Engineer: The target is the Maintenance of Photosystem II under High light 2 C-terminal domain-containing protein from Marchantia polymorpha: MPRFCLRLVSAAESIQKAVYELSKAGQALDSSDFSTASAVLGCNAWIVDVKAALSTVSKSAEEQNEADSFGTALASLQTAVSAKDTEGSKSAFVASASTLEKWSSLTGFSEQIKGL

The starting minibinder has 79 residues: QNYKSQEERIRDFEENGHMSEEAMQALIEALIEKHGVSEEEARRLARHGNRLYGFLRMSGMSPEEAEEEAKKFVEKLAQ

The two are predicted to dock like this:
């Protein structure tokens, strides 16, 4: 059985990919392009990877709570985009970015992430 | 026309989407005054706010909007 060698991608690479994907979703939302935003947020691979990366890197309860908050914000974003809810999408997008930035501050991981 | 002000905002964005030095200093001073954090901590928090600002700007948000969100973010961190 092939191992999941694709899971050897570092936490830093997974988080960096998520920053890029979120930026694409944000630009799409700024242009009211829900088709593109839905496509970005419907691609589960990067979402699974970044959630796993945050869980793996998080050591304290506070860090884990912030990682959970990111997951909740991302789920809210997926829902709002699916509903074409412009204001809900913008709010959830900001929450996703904010929770990720706070998480990176708590963990010290901000030094390893570009564009955040 | 106000393109000169927009050009300044575009220039700030082209410099990696950073808040202006004036906005950063105002944020640092507000953190010290309103939340009682040390200057060192205020600068640390403001750097994280600036990182959020840059990301929001790269995601298409206006300078005014991104600055407001960065301020809210940093003030929550200071509590």
């Amino acid at each position: 059985m092939p191992r999941f060698c694709l899971r050897l991608v570092s936490a830093a690479e997974s988080i960096q990919k998520a920053v890029y994907e979120l930026s694409k979703a944000g630009q799409a939302l700024d242009s009211s392009d829900f088709s593109t935003a839905s496509a970005v947020l419907g691609c589960n691979a990067w979402i699974v990877d970044v959630k796993a990366a945050l869980s793996t890197v998080s050591k304290s309860a506070e860090e884990q709570n912030e990682a959970d908050s990111f997951g909740t914000a991302l789920a809210s974003l997926q829902t709002a985009v699916s509903a074409k809810d412009t204001e809900g999408s913008k709010s959830a997008f900001v929450a996703s970015a904010s929770t990720l930035e706070k998480w990176s501050s708590l963990t010290g991981f901000s030094e390893q992430i570009k564009g955040l | 026309q106000n393109y000169k002000s927009q050009e300044e905002r575009i220039r700030d964005f082209e410099e990696n989407g950073h808040m202006s030095e004036e906005a950063m200093q105002a944020l640092i001073e507000a953190l010290i005054e309103k939340h009682g954090v040390s200057e060192e901590e205020a600068r640390r928090l403001a750097r994280h706010g600036n990182r959020l600002y840059g990301f929001l700007r790269m995601s298409g948000m206006s300078p005014e909007e991104a600055e407001e969100e960065a301020k809210k973010f940093v003030e929550k961190l200071a509590q």

Where do they meet?

Analyst: On a mostly helical surface. Binder F55 sits in a largely hydrophobic patch formed by target V19, L22, S23, F93, A97 and L116. Nearby, binder H48, R51 and F73 surround target E101. All structures and binding outcomes here come from computation, not measurement.

Engineer: Determine whether binding rises after H48Q.

Analyst: Yes, predicted binding rises, making this the best design so far. In the binder's third helix, glutamine keeps histidine's hydrogen bonds to target E101 and S105. Elsewhere, binder Q6, R9 and F13 gain contacts while R44 and R51 lose hydrogen bonds, so the cause is unclear.

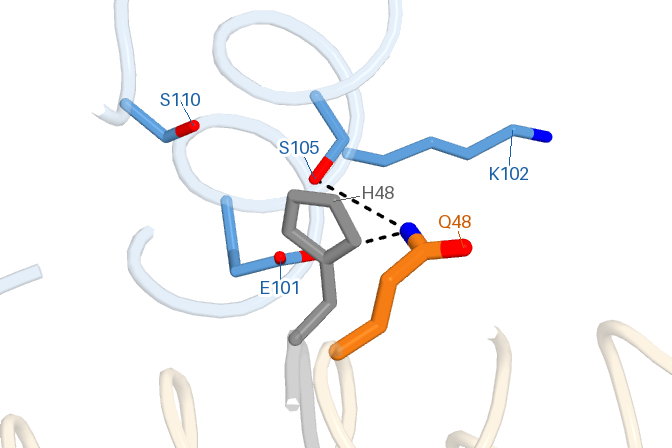
H48Q near target E101 and S105, with the old side chain gray, the new one orange and target residues blue. Only one of the repeated predictions is pictured each time, with dashes for its possible hydrogen bonds; the text counts only contacts that most of the models share.

Engineer: Hypothetically, would Y3F make this binder worse or better?

Analyst: Neither, in the prediction, so Y3 stays. This N-terminal loop tyrosine has no steady target contact; phenylalanine reaches target T36 without evident benefit.

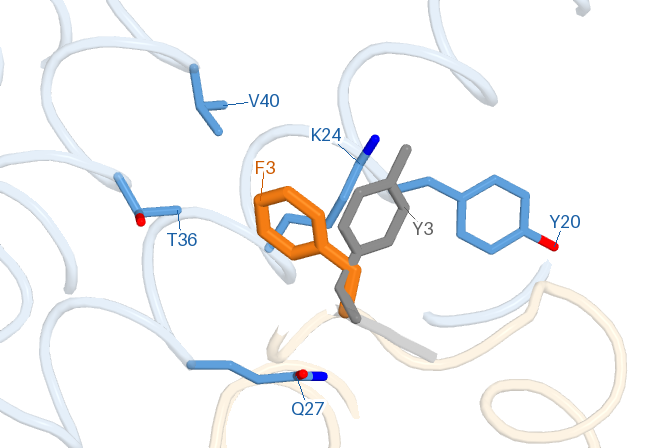
Y3F near target K24, Q27 and T36.

Engineer: What verdict would you give L52Y, F55R, G60A and F73M together?

Analyst: Unfavourable; predicted binding drops sharply, and the binder cannot be placed reliably. Before, L52 touches target A97, G60 grazes Q27 and D30, and F73 lies along S98, E101 and K102. Putting a charge in F55's hydrophobic patch is a plausible culprit, though it isn't isolated.

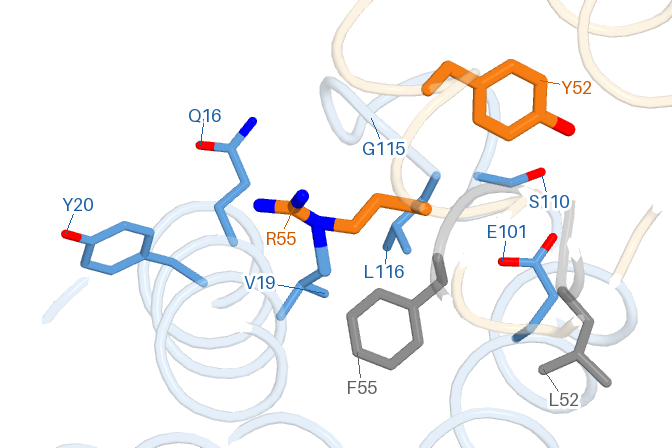
F55R and L52Y with target V19, E101 and L116.

Engineer: What's the verdict on R9L with S59N?

Analyst: Unfavourable, with much weaker predicted binding. In the first helix, leucine cannot keep R9's hydrogen bond to target S23. N59 bonds to S23 instead, but serine's backbone hydrogen bond with target Q27 disappears, and binder Q48 loses target E101. Either mutation could be responsible.

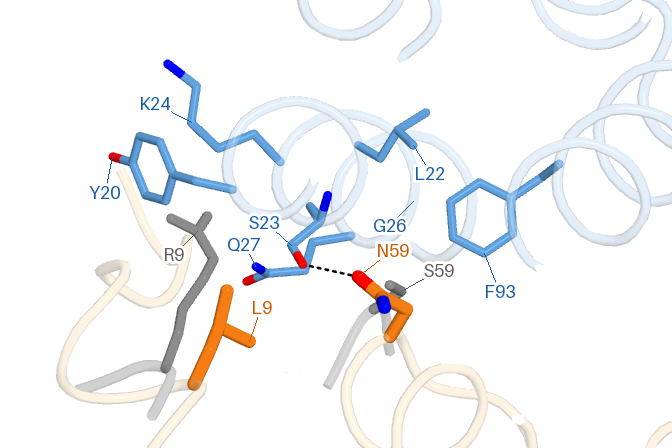
S59N and R9L near target S23, Q27 and F93.

Engineer: Determine whether binding rises after S5F and F73Y.

Analyst: Yes, it is predicted to rise, and both are carried forward. Loop residue 5, previously without steady contact, now rests against target K24. In the fourth helix, tyrosine keeps a ring against target S98 and E101 and adds hydrogen bonds to E101 and the backbone of S98 and K102. Both mutations may contribute.

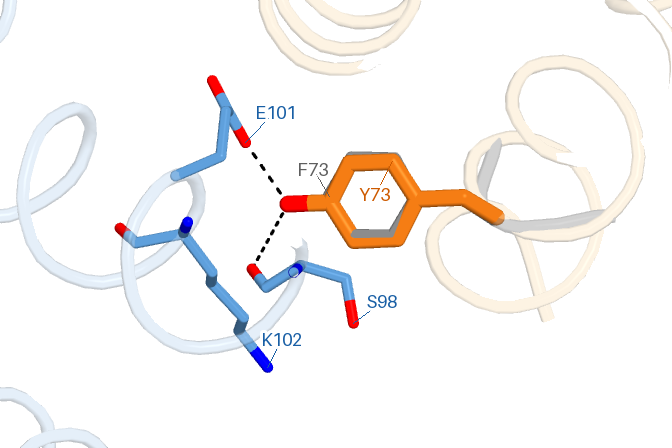
F73Y beside target S98, E101 and K102.

Engineer: Would R51A with Y73F make binding worse or better?

Analyst: Far worse, by prediction. R51 forms a salt bridge with target E101, hydrogen-bonds to S105 and touches S110 and L116; alanine only grazes E101 and L116. F73 loses tyrosine's hydrogen bonds, and binder Q48 also lets go of E101. Stripping that carboxylate of its polar partners probably explains the drop.

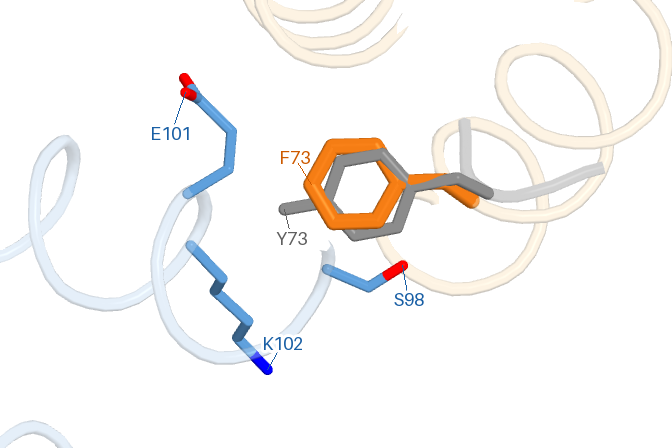
Y73F beside target S98, E101 and K102.

Engineer: What verdict would you give Y3F, F5S, R9Y and K76R?

Analyst: Favourable; predicted binding goes up, and this becomes the best design so far. R9 only skims target Q27 by now, whereas Y9 spreads across V19, Y20, S23 and G115 and hydrogen-bonds to G115's backbone. F3 meets target K24, which residue 5 gives up, plus Q27 and T36. R76 just brushes target S98. Y9 looks important, but the credit belongs to the set.

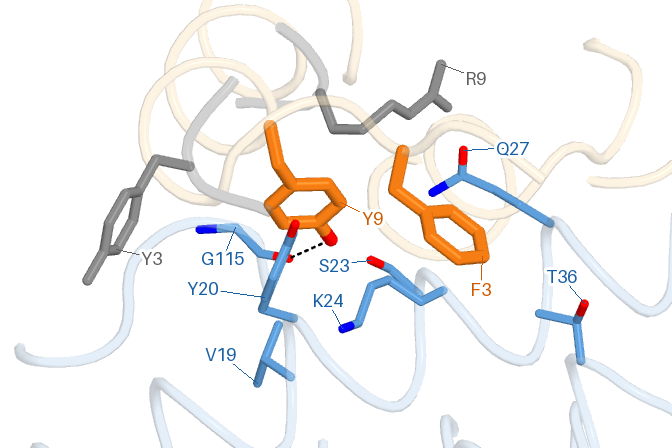
R9Y and Y3F with target V19, Y20, K24, T36 and G115.

Engineer: What's the verdict on Q1S, S5W, R51I and F55S?

Analyst: Unfavourable: predicted binding is far weaker, with no dependable binding arrangement. Beforehand, Q1 hydrogen-bonds to target Q27's backbone and S5 hardly meets Y20. Isoleucine cannot replace R51's salt bridge, and serine is too small to cover F55's patch, which are likely reasons for the loss.

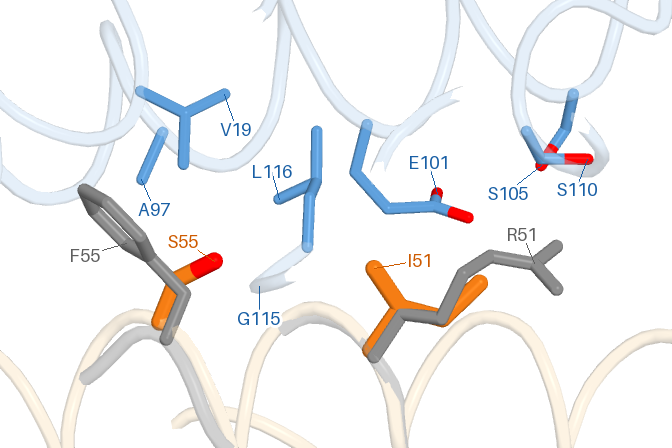
F55S and R51I laid onto the earlier design's pose, near target V19, A97, E101 and L116.

Engineer: Determine whether binding rises after F13S and Q48R.

Analyst: No, the prediction stays flat, and neither is kept. R48 makes a salt bridge with target E101 and retains the hydrogen bond to S105, though binder R51 packs less against E101. Serine gives up most of F13's contact with target G115 and L116. Gains and losses may cancel.

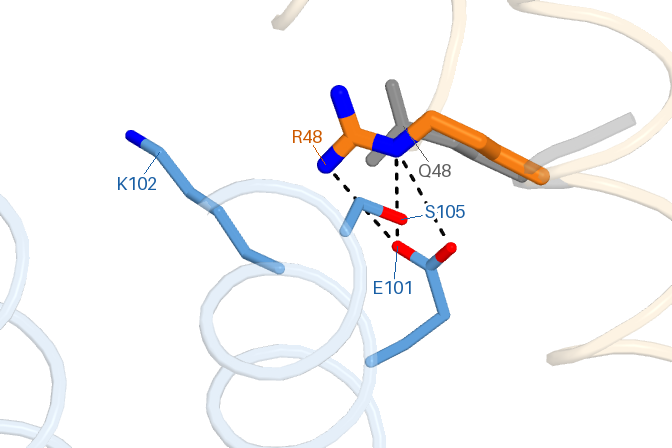
Q48R near target E101, K102 and S105.

Engineer: Would Q1L with Y73Q make the binder worse or better?

Analyst: Worse, as modelled. L1 touches target A28 but loses glutamine's contact with T36 and hydrogen bond to Q27's backbone. Q73 lies against target V94 and S98 without tyrosine's hydrogen bonds or its reach to E101. Both ends of the binder give up polar contacts.

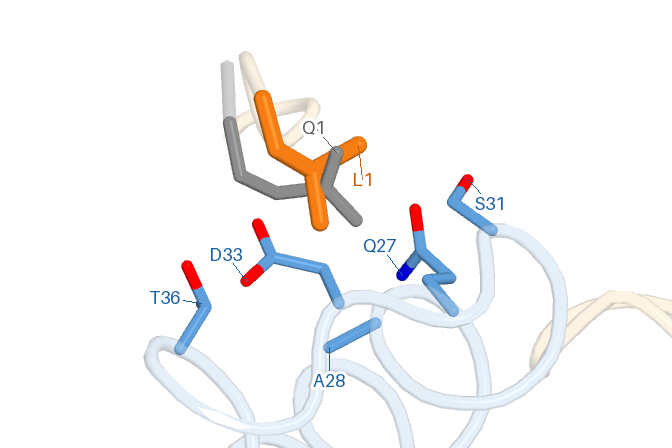
Q1L near target Q27, A28 and T36.

Engineer: What verdict would you give F3L with L52M?

Analyst: Unfavourable; computed binding goes down. L3 keeps target K24 but loses Q27 and T36, while M52 adds V94 to leucine's contacts with A97 and S98. Binder Q1, Y9 and F13 also shed contacts, suggesting that the N-terminal region sits less snugly.

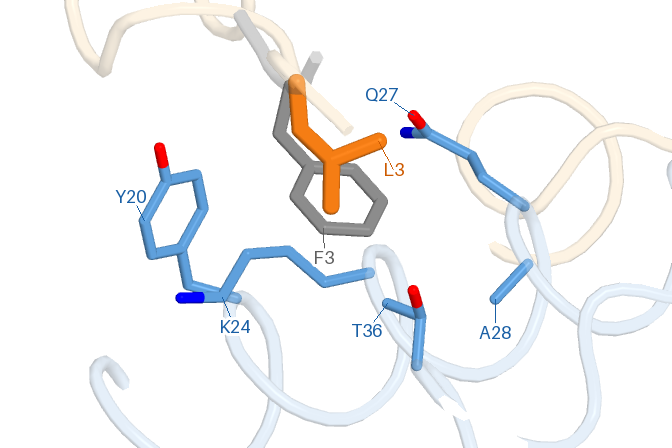
F3L near target K24, Q27 and T36.

Engineer: What's the verdict on Y9N with Q48L?

Analyst: Unfavourable, with a large predicted loss. Asparagine only skims target S23 and Q27, abandoning tyrosine's broad contact and its bond to G115. Leucine still touches target S105 but cannot hydrogen-bond to it or to E101. Separate parts of the interface suffer, so the blame can't be divided.

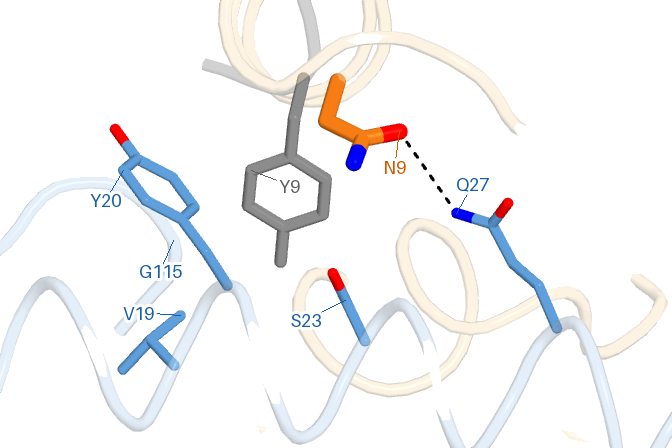
Y9N near target V19, Y20, S23 and G115.

Engineer: Determine whether binding rises after F13K and Q48R.

Analyst: No, predicted binding stays level, so neither is adopted. Lysine preserves F13's contacts with target G115 and L116 and adds a hydrogen bond to L116's backbone. R48 again forms a salt bridge with target E101. Extra polar contacts need not bring a gain, perhaps because water already satisfies these groups.

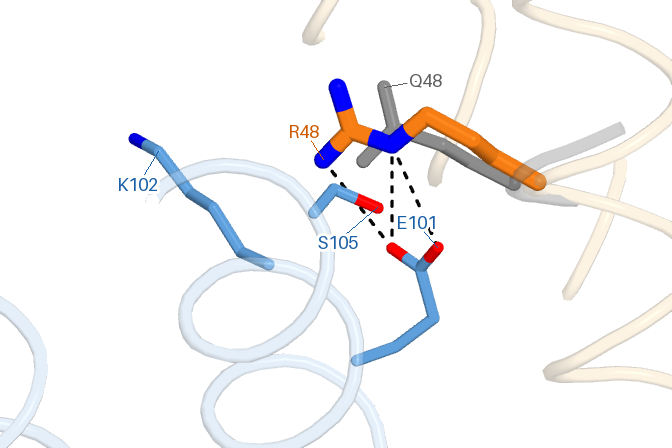
Q48R beside target E101, K102 and S105.

Engineer: Would M61F make binding worse or better?

Analyst: Neither, according to the prediction, and M61 stays. This loop methionine touches target K90, and the ring extends to F93 and V94. Binder L52 and S59 lose contact with target S98 and G26, respectively, possibly offsetting that.

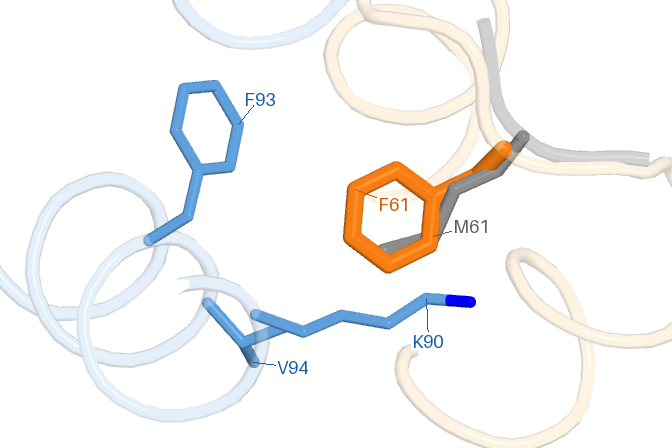
M61F near target K90, F93 and V94.

Engineer: What verdict would you give L52R, F55Y, E69V and R76Q?

Analyst: Unfavourable; modelled binding falls steeply, and the binder shifts position. R52 trades target A97 and S98 for V94. Y55 leaves V19, L22, S23 and F93, moving toward V94 and S98. V69 loses glutamate's contact with V94, and Q76 has no steady partner. The hydrophobic patch may reject a hydroxyl or a nearby charge, but neither is tested alone.

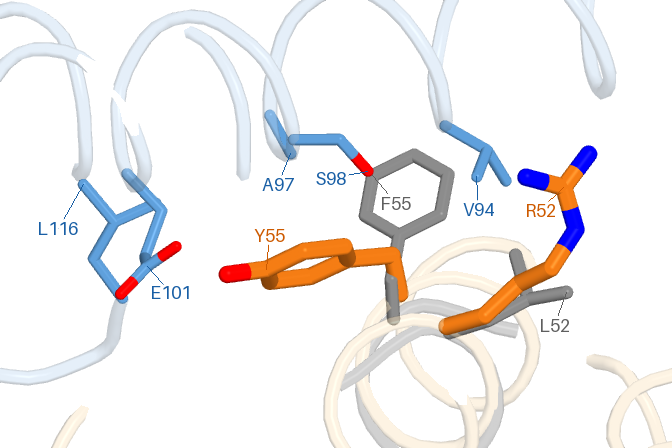
F55Y and L52R near target V94, A97 and S98, with the old binder laid onto the new pose.

Engineer: What's the verdict on Q6Y with L56V?

Analyst: Unfavourable, with weaker predicted binding. Y6 keeps glutamine's contact with target Y20 and adds hydrogen bonds to Q16 and Y20. However, the shorter V56 scarcely reaches target F93, which leucine rests against, and binder Y9 and F55 lose contact with target V19 and S23, respectively. Looser central packing may outweigh the new bonds.

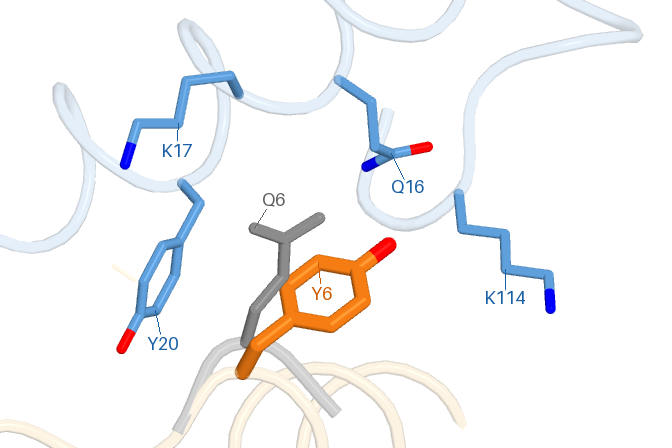
Q6Y near target Q16 and Y20.

Engineer: Determine whether binding rises after F13N, R51N, M58Q and Y73S.

Analyst: No, it falls a long way in the prediction. N51 hydrogen-bonds to target E101 but lacks arginine's salt bridge and reach to S105 and S110. S73 keeps only a hydrogen bond to target S98, N13 loses L116, and residue 58 stays marginal beside Q27. The weakened hold around E101 is the likeliest cause.

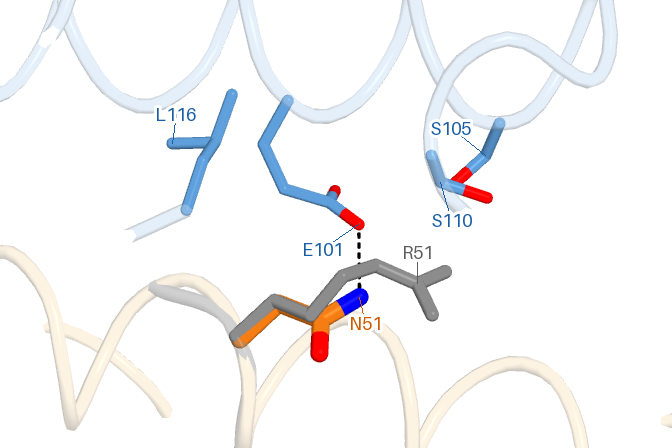
R51N near target E101, S105, S110 and L116.

Engineer: Would Y73H make the binder worse or better?

Analyst: Neither; predicted binding is about the same, so tyrosine stays. Histidine keeps a ring against target S98 and E101 and a hydrogen bond to E101. It loses tyrosine's bonds to the target backbone, suggesting that those are dispensable.

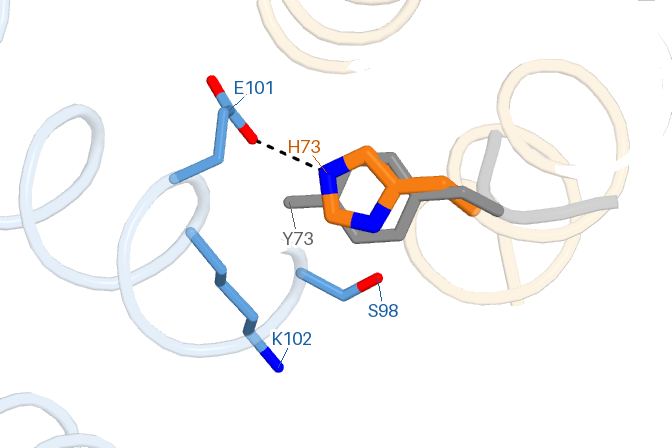
Y73H beside target S98, E101 and K102.

Engineer: Which design comes out best overall?

Analyst: The mutant carrying Y3F, R9Y, H48Q, F73Y and K76R, with serine restored at position 5. It has a confidently modelled interface and is predicted to bind far better than the start: QNFKSQEEYIRDFEENGHMSEEAMQALIEALIEKHGVSEEEARRLARQGNRLYGFLRMSGMSPEEAEEEAKKYVERLAQ

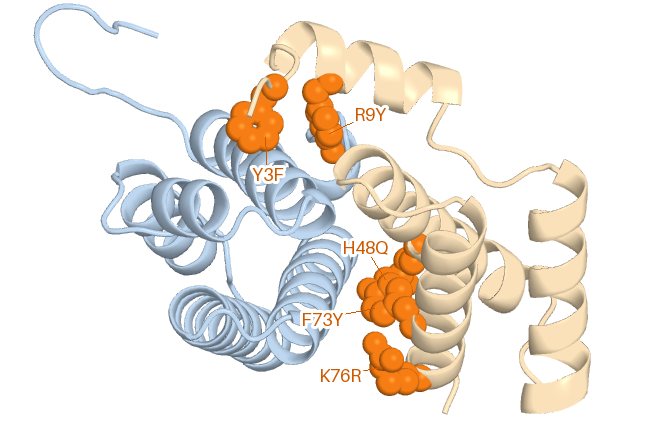
The final complex, with the target pale blue, the binder pale orange and side chains that differ from the start as orange spheres.

Engineer: What does this target want from a binder?

Analyst: The predictions favour a hydrophobic centre, with binder F55 in the patch around target V19, F93 and A97, flanked by leucines at 52 and 56. Beside it, they favour polar partners for target E101: arginine at 51, glutamine or arginine at 48, and a hydrogen-bonding ring, tyrosine or histidine, at 73. Toward the N-terminus, they favour Y9 spanning target V19 to G115, supported by F3 against K24, Q27 and T36. Binder positions 13 and 61 appear more tolerant.

They argue against polar or charged replacements for F55, removing the charge at 51, a purely hydrophobic residue at 48, and shrinking 3, 9 or 56. Those warnings come from combined mutations, so each is an inference about the individual position.